The target was an N6-adenine-specific methylase from Mycoplasmatota: MLRIISGKYRHLNIKQPKTTNTRPTMDRVREAIFSSIRFNLEGSCILDLFAGSGAYSFEALSNFAAKSVAIDNNSEAINTIKENALMLKIENIEIIKDDVLNFLNTKIGRTFDFIFIDAPYNEYELVNKCLELICNHKFLTRNGLIILETDNHLRINIPDKLTIQKQKKYGRVDILFIANNN

The starting design was a 92-residue minibinder: MLTEKKKVRISVEEYKKLYPRLAEALGVELPPDADLDLPPKSENSPFFPGIGGGDSKKSYVFATRIDDEVDLEIQSDSEELLEKLLKIVEEN

Co-folded model of the target and the binder:
Amino acid sequence: MLRIISGKYRHLNIKQPKTTNTRPTMDRVREAIFSSIRFNLEGSCILDLFAGSGAYSFEALSNFAAKSVAIDNNSEAINTIKENALMLKIENIEIIKDDVLNFLNTKIGRTFDFIFIDAPYNEYELVNKCLELICNHKFLTRNGLIILETDNHLRINIPDKLTIQKQKKYGRVDILFIANNN
Amino acid sequence: MLTEKKKVRISVEEYKKLYPRLAEALGVELPPDADLDLPPKSENSPFFPGIGGGDSKKSYVFATRIDDEVDLEIQSDSEELLEKLLKIVEEN
Repeated sequence: MLRIISGKYRHLNIKQPKTTNTRPTMDRVREAIFSSIRFNLEGSCILDLFAGSGAYSFEALSNFAAKSVAIDNNSEAINTIKENALMLKIENIEIIKDDVLNFLNTKIGRTFDFIFIDAPYNEYELVNKCLELICNHKFLTRNGLIILETDNHLRINIPDKLTIQKQKKYGRVDILFIANNN
Repeated sequence: MLTEKKKVRISVEEYKKLYPRLAEALGVELPPDADLDLPPKSENSPFFPGIGGGDSKKSYVFATRIDDEVDLEIQSDSEELLEKLLKIVEEN
């Protein structure tokens, strides 16, 4: 069980999928991220790549984001997100079973203020491809942020039109806050 | 200004025609091959394609498909932009 840290669903628990290849985000990492972005979440549109339990989506919606889109290719993860949304009575989440790269190549024209990337560790080339597609297909709004969790930031290639605004380390994990290079 | 919301129901066909104009008004640059991929008619889960965030923060058009129609939720922190978006939808 994970708990929602802040916002209108604070202290409520969400379920985790039994068979996920990604590690759940630690409570302290999620708290730090959302403390940093909370003042910009109201009314925002969220993309949650590699969503798992939907923890990033639900935390953002708890802090009054307008909508979230949660993507995962694992059926058990998708069912878990649906169960969590039902338990929380959340309707402003779109839950899509798809490959992330397929989504980013086929759903062009959609834009998001916050894009969370929490891919399985060691999948650096997958993350790099996600960043290229987000940039080239303009999924990120002008003032939006990509929030990337990685165990090795040296393997991450930032496209020229994007820039790292902020980087924070939590144990063995780095959180990169990536914006458009204006 | 506080964020204001208006809801309008139009056909899927009308929404597909208006989509580029709505994107332009929102200051969103669509790629040349942008595809408005609404969920199939029988889909029970709503699909929320969002266009926004261009020149005005928190300005979006969200579309939820209901059969051959879409419910548009038009959100903006600019009254002027909200009225412009509504005129685009209403004039077609």

The site spread across several target strands and their adjoining loops. It offered nonpolar surface at C45 and I108, exposed backbone at G43 and T111, and charged side chains including K67, E94, K107, D113, K138 and R142. The starting binder laid Y60 and F62 against target C45, gathered F48, F62 and E73 around target K67, and reached other basic residues with acidic loops. All structures and outcomes described here were computed, and none was checked by experiment.

## Variant 1: G54->D

The substitution G54->D scored below the starting design, which remained the parent. Binder G54 lay in a loop that only grazed target R142, and the variant could not be placed reliably on the target. Aspartate might seem a natural partner for arginine, but the loop may have needed glycine's small size or backbone freedom.

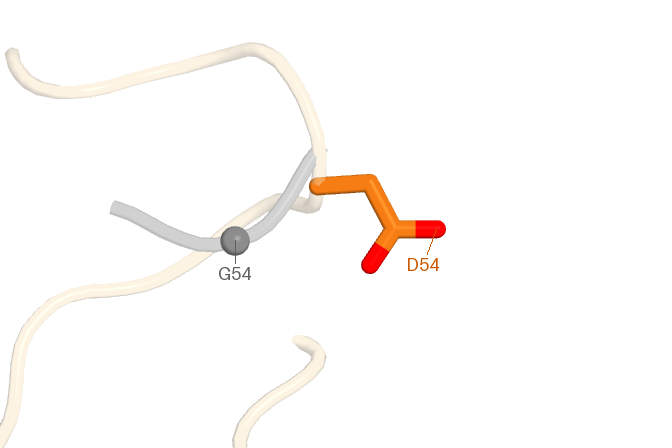
Binder G54->D is shown with the old residue gray and the new one orange; target residues, blue in close-ups, are too distant to appear here. Throughout, dashed lines are the polar contacts of just the one model drawn; the discussion ignores those that don't recur across predictions.

## Variant 2: P49->H

P49->H came out ahead in the prediction and was kept. At this strand position, both proline and histidine rested against target R110. Elsewhere, binder F48 gained contact with target V69, while binder D37 lost its salt bridge to target K107. Removing proline may have relaxed the strand, though the contacts gave no clear explanation.

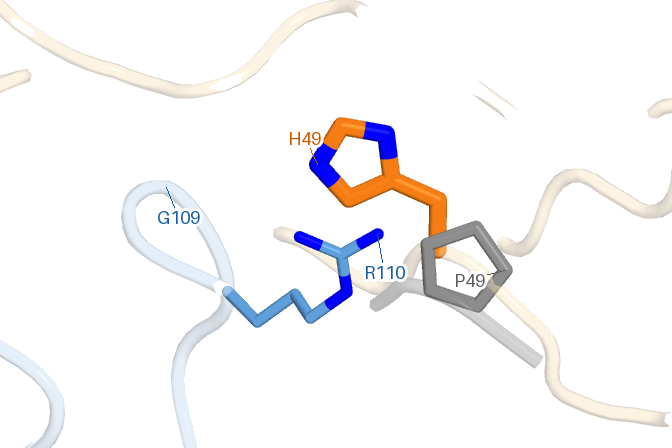
Binder P49->H is shown beside target G109 and R110.

## Variant 3: F48->S and Q75->K

Together, F48->S and Q75->K were predicted to destabilize the complex severely. In the parent, loop residue F48 nestled among target C45, K67, V69 and E94, and strand residue Q75 hydrogen-bonded to the backbone of target G43. The variant had no dependable binding geometry and was dropped. Serine offers little packing surface and lysine lacks glutamine's amide, so either could have been responsible.

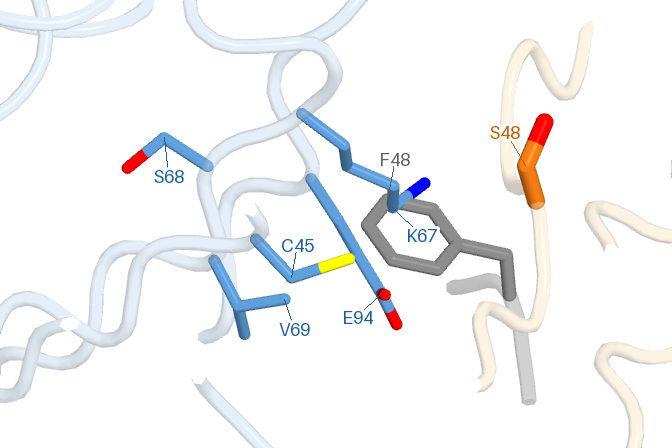
Binder F48->S is shown among target C45, K67, S68, V69 and E94.

## Variant 4: K57->Q and Q75->N

The pair K57->Q and Q75->N scored below the parent and was discarded. Binder loop position 57 stayed at the fringe of the site, near target N143. At binder position 75, asparagine lost the hydrogen bond to target G43, plausibly because its amide sits on a chain one methylene shorter. Packing also shifted elsewhere, with binder Y60 trading target C45 for A66.

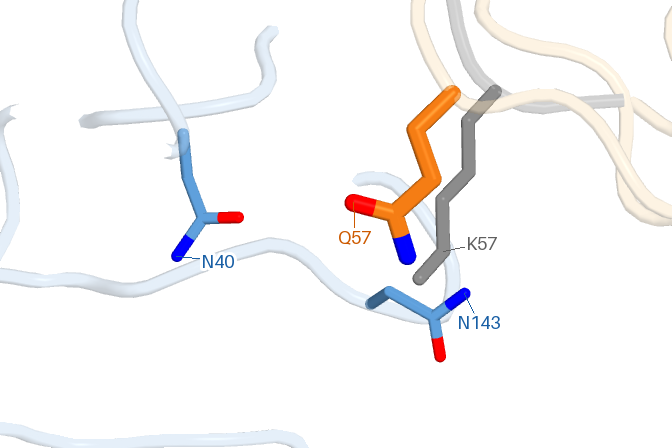
Binder K57->Q is shown near target N40 and N143.

## Variant 5: E73->L and Q75->A

With E73->L and Q75->A, the design came out far behind in the prediction, and the parent stood. Two polar links had extended from this binder strand: a salt bridge from E73 to target K67 and the hydrogen bond from Q75 to target G43. Nonpolar side chains can make neither, which probably explained why no convincing complex emerged.

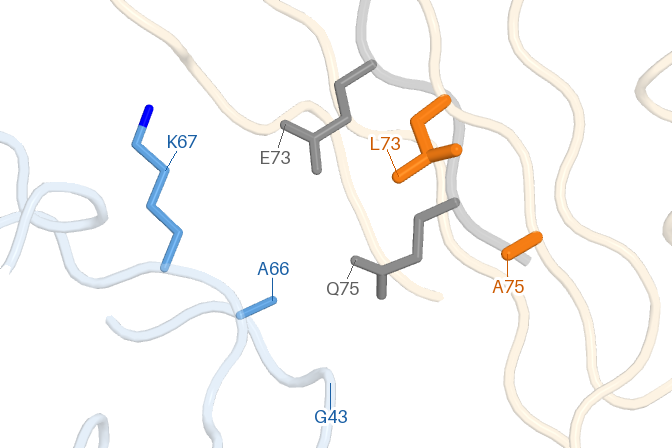
Binder E73->L and Q75->A are shown with target G43, A66 and K67.

## Variant 6: D33->E and D35->N

The loop substitutions D33->E and D35->N were predicted to stabilize the complex, and both were carried forward. Binder D33 had only brushed target I108, whereas the longer glutamate lay against it. Binder N35 kept the main-chain hydrogen bond with I108 and added a bond to the backbone of target T106. The backbone of binder F48 also gained a bond to target R110. Either substitution may have helped seat the loop.

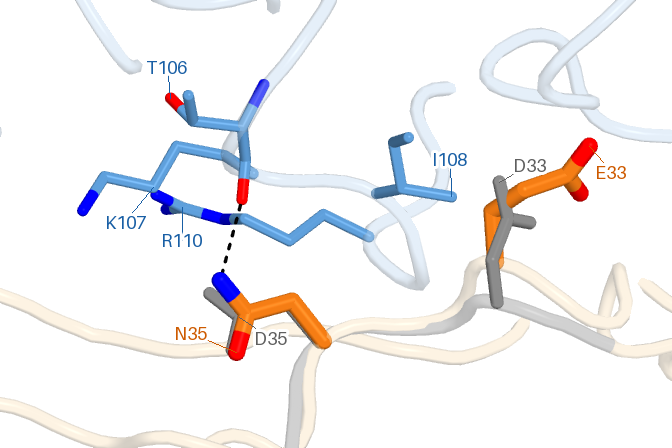
Binder D33->E and D35->N are shown with target T106, K107, I108 and R110.

## Variant 7: Q75->Y

On its own, Q75->Y scored below the parent and was set aside. Tyrosine gave up the hydrogen bond to target G43 and found no lasting contact in return. Binder Y60 also lost its hold on target D113, and binder G50 its backbone bond with target T111. This single change suggested that glutamine's slender, flexible amide suited the exposed backbone better than a bulky ring did.

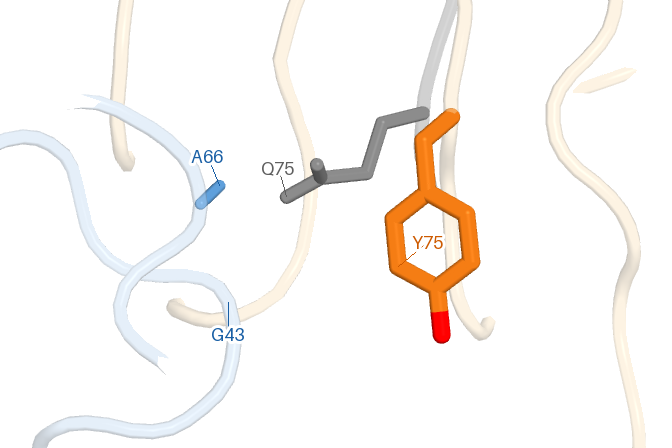
Binder Q75->Y is shown near target G43 and A66.

## Variant 8: E29->S and A34->E

Combining E29->S with A34->E put the variant far behind in the prediction, so neither was retained. In the parent's loop, E29 formed a salt bridge with target K138, and A34 lightly touched target I108 and G109. The variant's placement was uncertain. Loss of the ion pair, or a new charge beside nonpolar I108, could have been the cause.

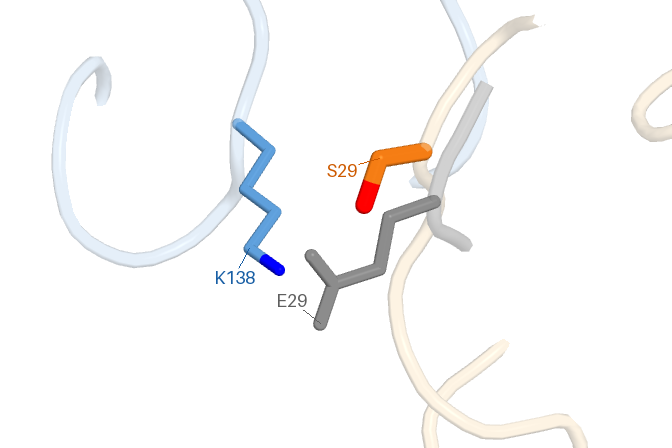
Binder E29->S is shown opposite target K138.

## Variant 9: F48->I

F48->I scored about level with the parent, which kept its phenylalanine. Isoleucine preserved the packing against target K67 and E94 and exchanged V69 for N92 and I93, while its backbone still hydrogen-bonded to target E94 and R110. An aromatic ring therefore seemed dispensable here, provided that another side chain covered comparable surface.

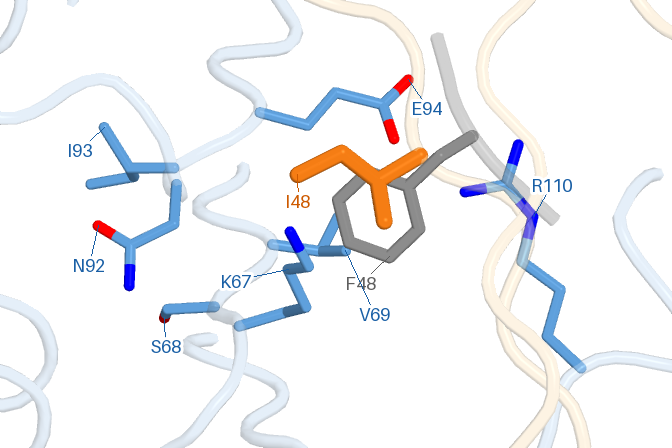
Binder F48->I is shown among target K67, V69, N92, I93, E94 and R110.

## Variant 10: K58->R and Y60->W

The variant carrying K58->R and Y60->W came out ahead in the prediction and became the parent. On the binder's strand, Y60 had contacted target C45 and D113; tryptophan covered these and extended to T111, F112 and T141. In the preceding loop, arginine replaced lysine's packing against target G43 with a hydrogen bond to the backbone of target E42. The broader indole probably filled the surface better, although its contribution could not be separated from arginine's.

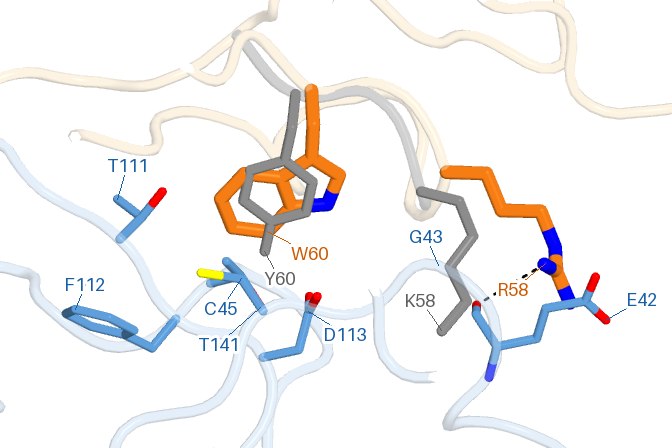
Binder K58->R and Y60->W are shown with target E42, G43, C45, T111, F112, D113 and T141.

## Variant 11: D55->G and L81->E

D55->G with L81->E scored above the parent, and both were adopted. The contacts did not explain this. Binder loop position 55 surrendered its salt bridge to target R142, and helical position 81 had no persistent target contact before or after. Glycine may have eased the loop's conformation, or glutamate may have suited the helix surface.

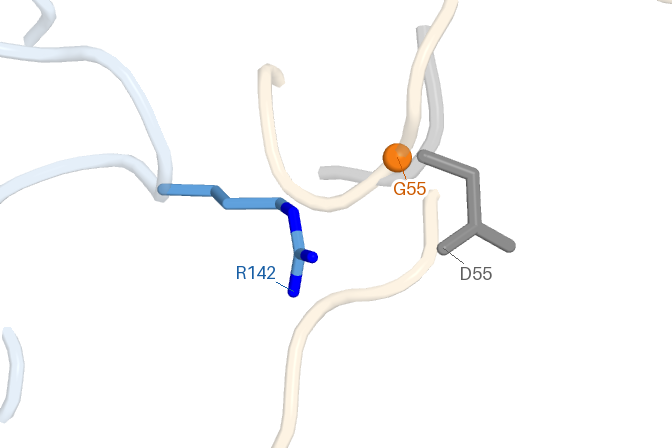
Binder D55->G is shown beside target R142.

## Variant 12: P31->D, F62->N and E73->K

The combination of P31->D, F62->N and E73->K was predicted to destabilize the complex greatly and was rejected. The parent's loop residue P31 had leaned on target I108 and H137, its strand residue F62 had covered target C45, A66 and K67, and its E73 had paired with that same lysine. No reliable arrangement was found for the variant. Making two packing residues polar and setting lysine against lysine were all plausible liabilities.

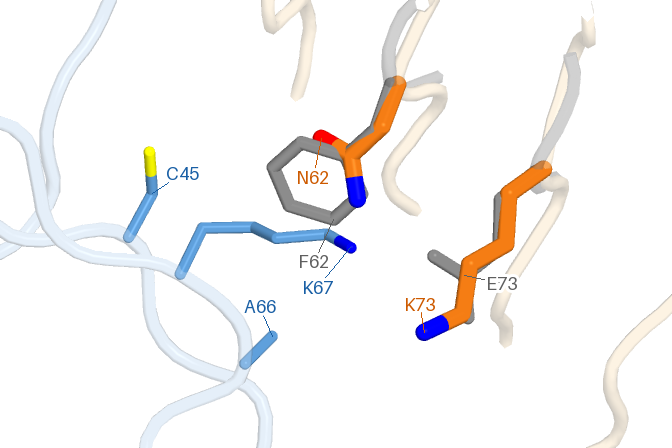
Binder F62->N and E73->K are shown with target C45, A66 and K67, with the variant laid onto the parent's pose.

## Variant 13: T3->V and L82->I

T3->V and L82->I left the prediction essentially unchanged and were not carried forward. Near the binder's N terminus, valine made a contact with target E42 that threonine had lacked, while helical position 82 stayed out of the interface. A small nonpolar contact with a charged side chain may have been worth little.

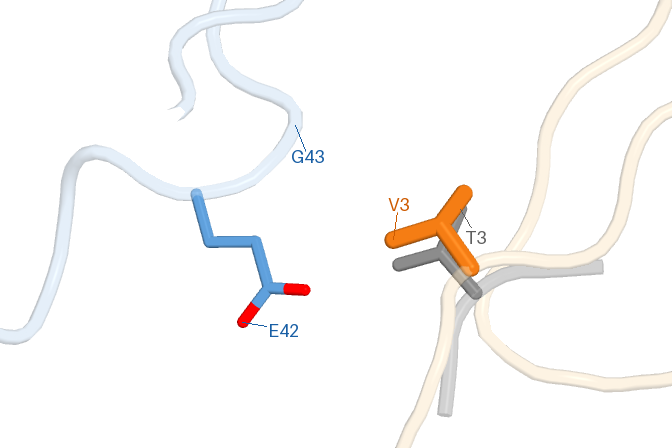
Binder T3->V is shown near target E42 and G43.

## Variant 14: P39->N, K41->S and N44->E

The loop substitutions P39->N, K41->S and N44->E together scored above the parent and were kept. None of the old residues had engaged the target steadily, and neither did N39. However, binder S41 now lay against target I96, and binder E44 formed a salt bridge with target K82. Binder S45 and P46 also reached target I95 and E91, respectively. The gain seemed to come from recruiting a whole stretch of loop.

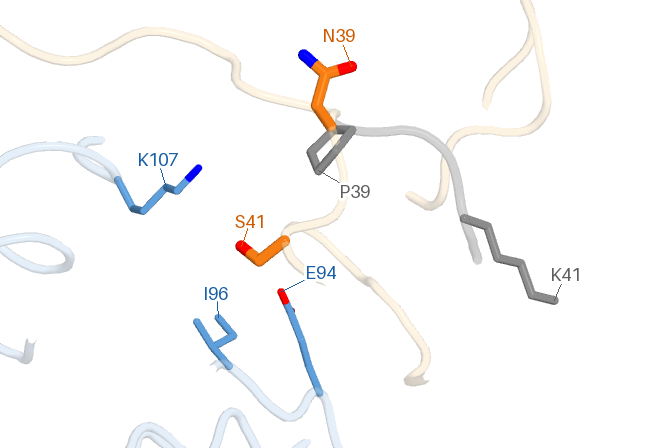
Binder P39->N and K41->S are shown with target E94, I96 and K107, with the old binder laid onto the new pose.

## Variant 15: F48->L and F62->I

With F48->L and F62->I, the variant scored far below the parent. Binder L48 kept its backbone hydrogen bond to target R110 but lost the packing against target K67, N92, I93 and E94. Binder I62 still reached target K67, but no longer C45 or A66, and the bond from binder Q75 to target G43 disappeared. Hydrophobicity alone was apparently insufficient. The earlier tolerance of F48->I cast suspicion on position 62, but leucine differs from isoleucine in shape, so either substitution could have mattered.

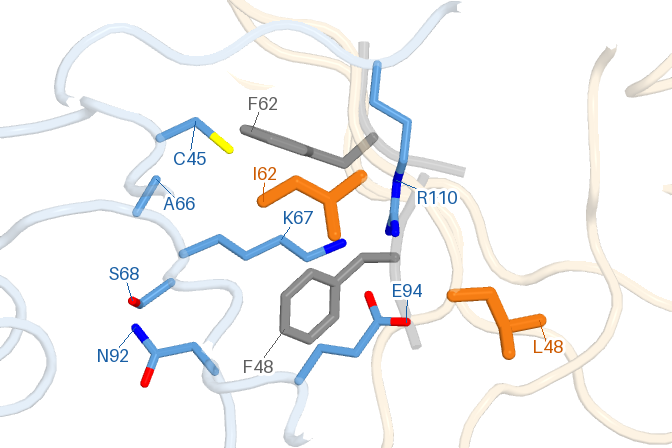
Binder F48->L and F62->I are shown with target C45, A66, K67, N92, E94 and R110.

## The final design and the target's preferences

Variant 14 was the best overall, scoring far above the starting design with a confidently predicted interface. It carried D33->E, D35->N, P39->N, K41->S, N44->E, P49->H, D55->G, K58->R, Y60->W and L81->E.

Its sequence was: MLTEKKKVRISVEEYKKLYPRLAEALGVELPPEANLDLNPSSEESPFFHGIGGGGSKRSWVFATRIDDEVDLEIQSDSEEELEKLLKIVEEN

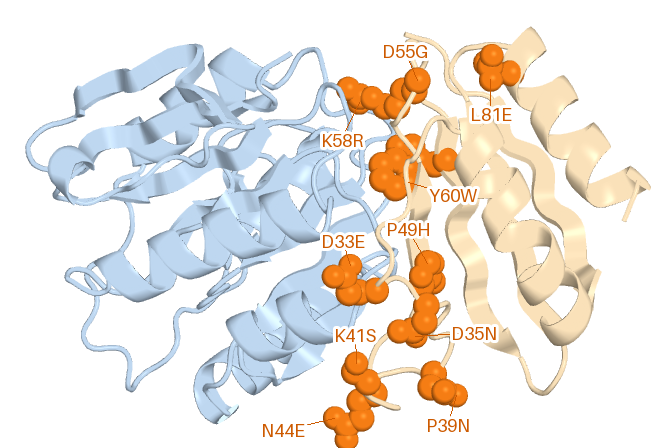
The final complex is shown with the target pale blue, the binder pale orange and the side chains that differ from the start as orange spheres.

The predictions favored large, well-fitted side chains around target C45 and K67: tryptophan at binder position 60, phenylalanine at 62, and phenylalanine or isoleucine at 48. Beside these they favored polar groups of suitable charge and reach, with binder E73 facing target K67, and binder Q75 and R58 bonding to the target backbone at G43 and E42. At the rim, the preferred designs surrounded target I108 with binder P31, E33, A34 and N35, and placed binder E29 and E44 by target K138 and K82. Many of these preferences rested on substitutions made in groups.

The predictions disfavored every variant that replaced binder Q75, F62 or E73, as well as aspartate at 54 and the pairing of serine at 29 with glutamate at 34. Charge pairing alone was an unreliable guide: near target R142, the favored designs had glycine rather than aspartate at binder positions 54 and 55.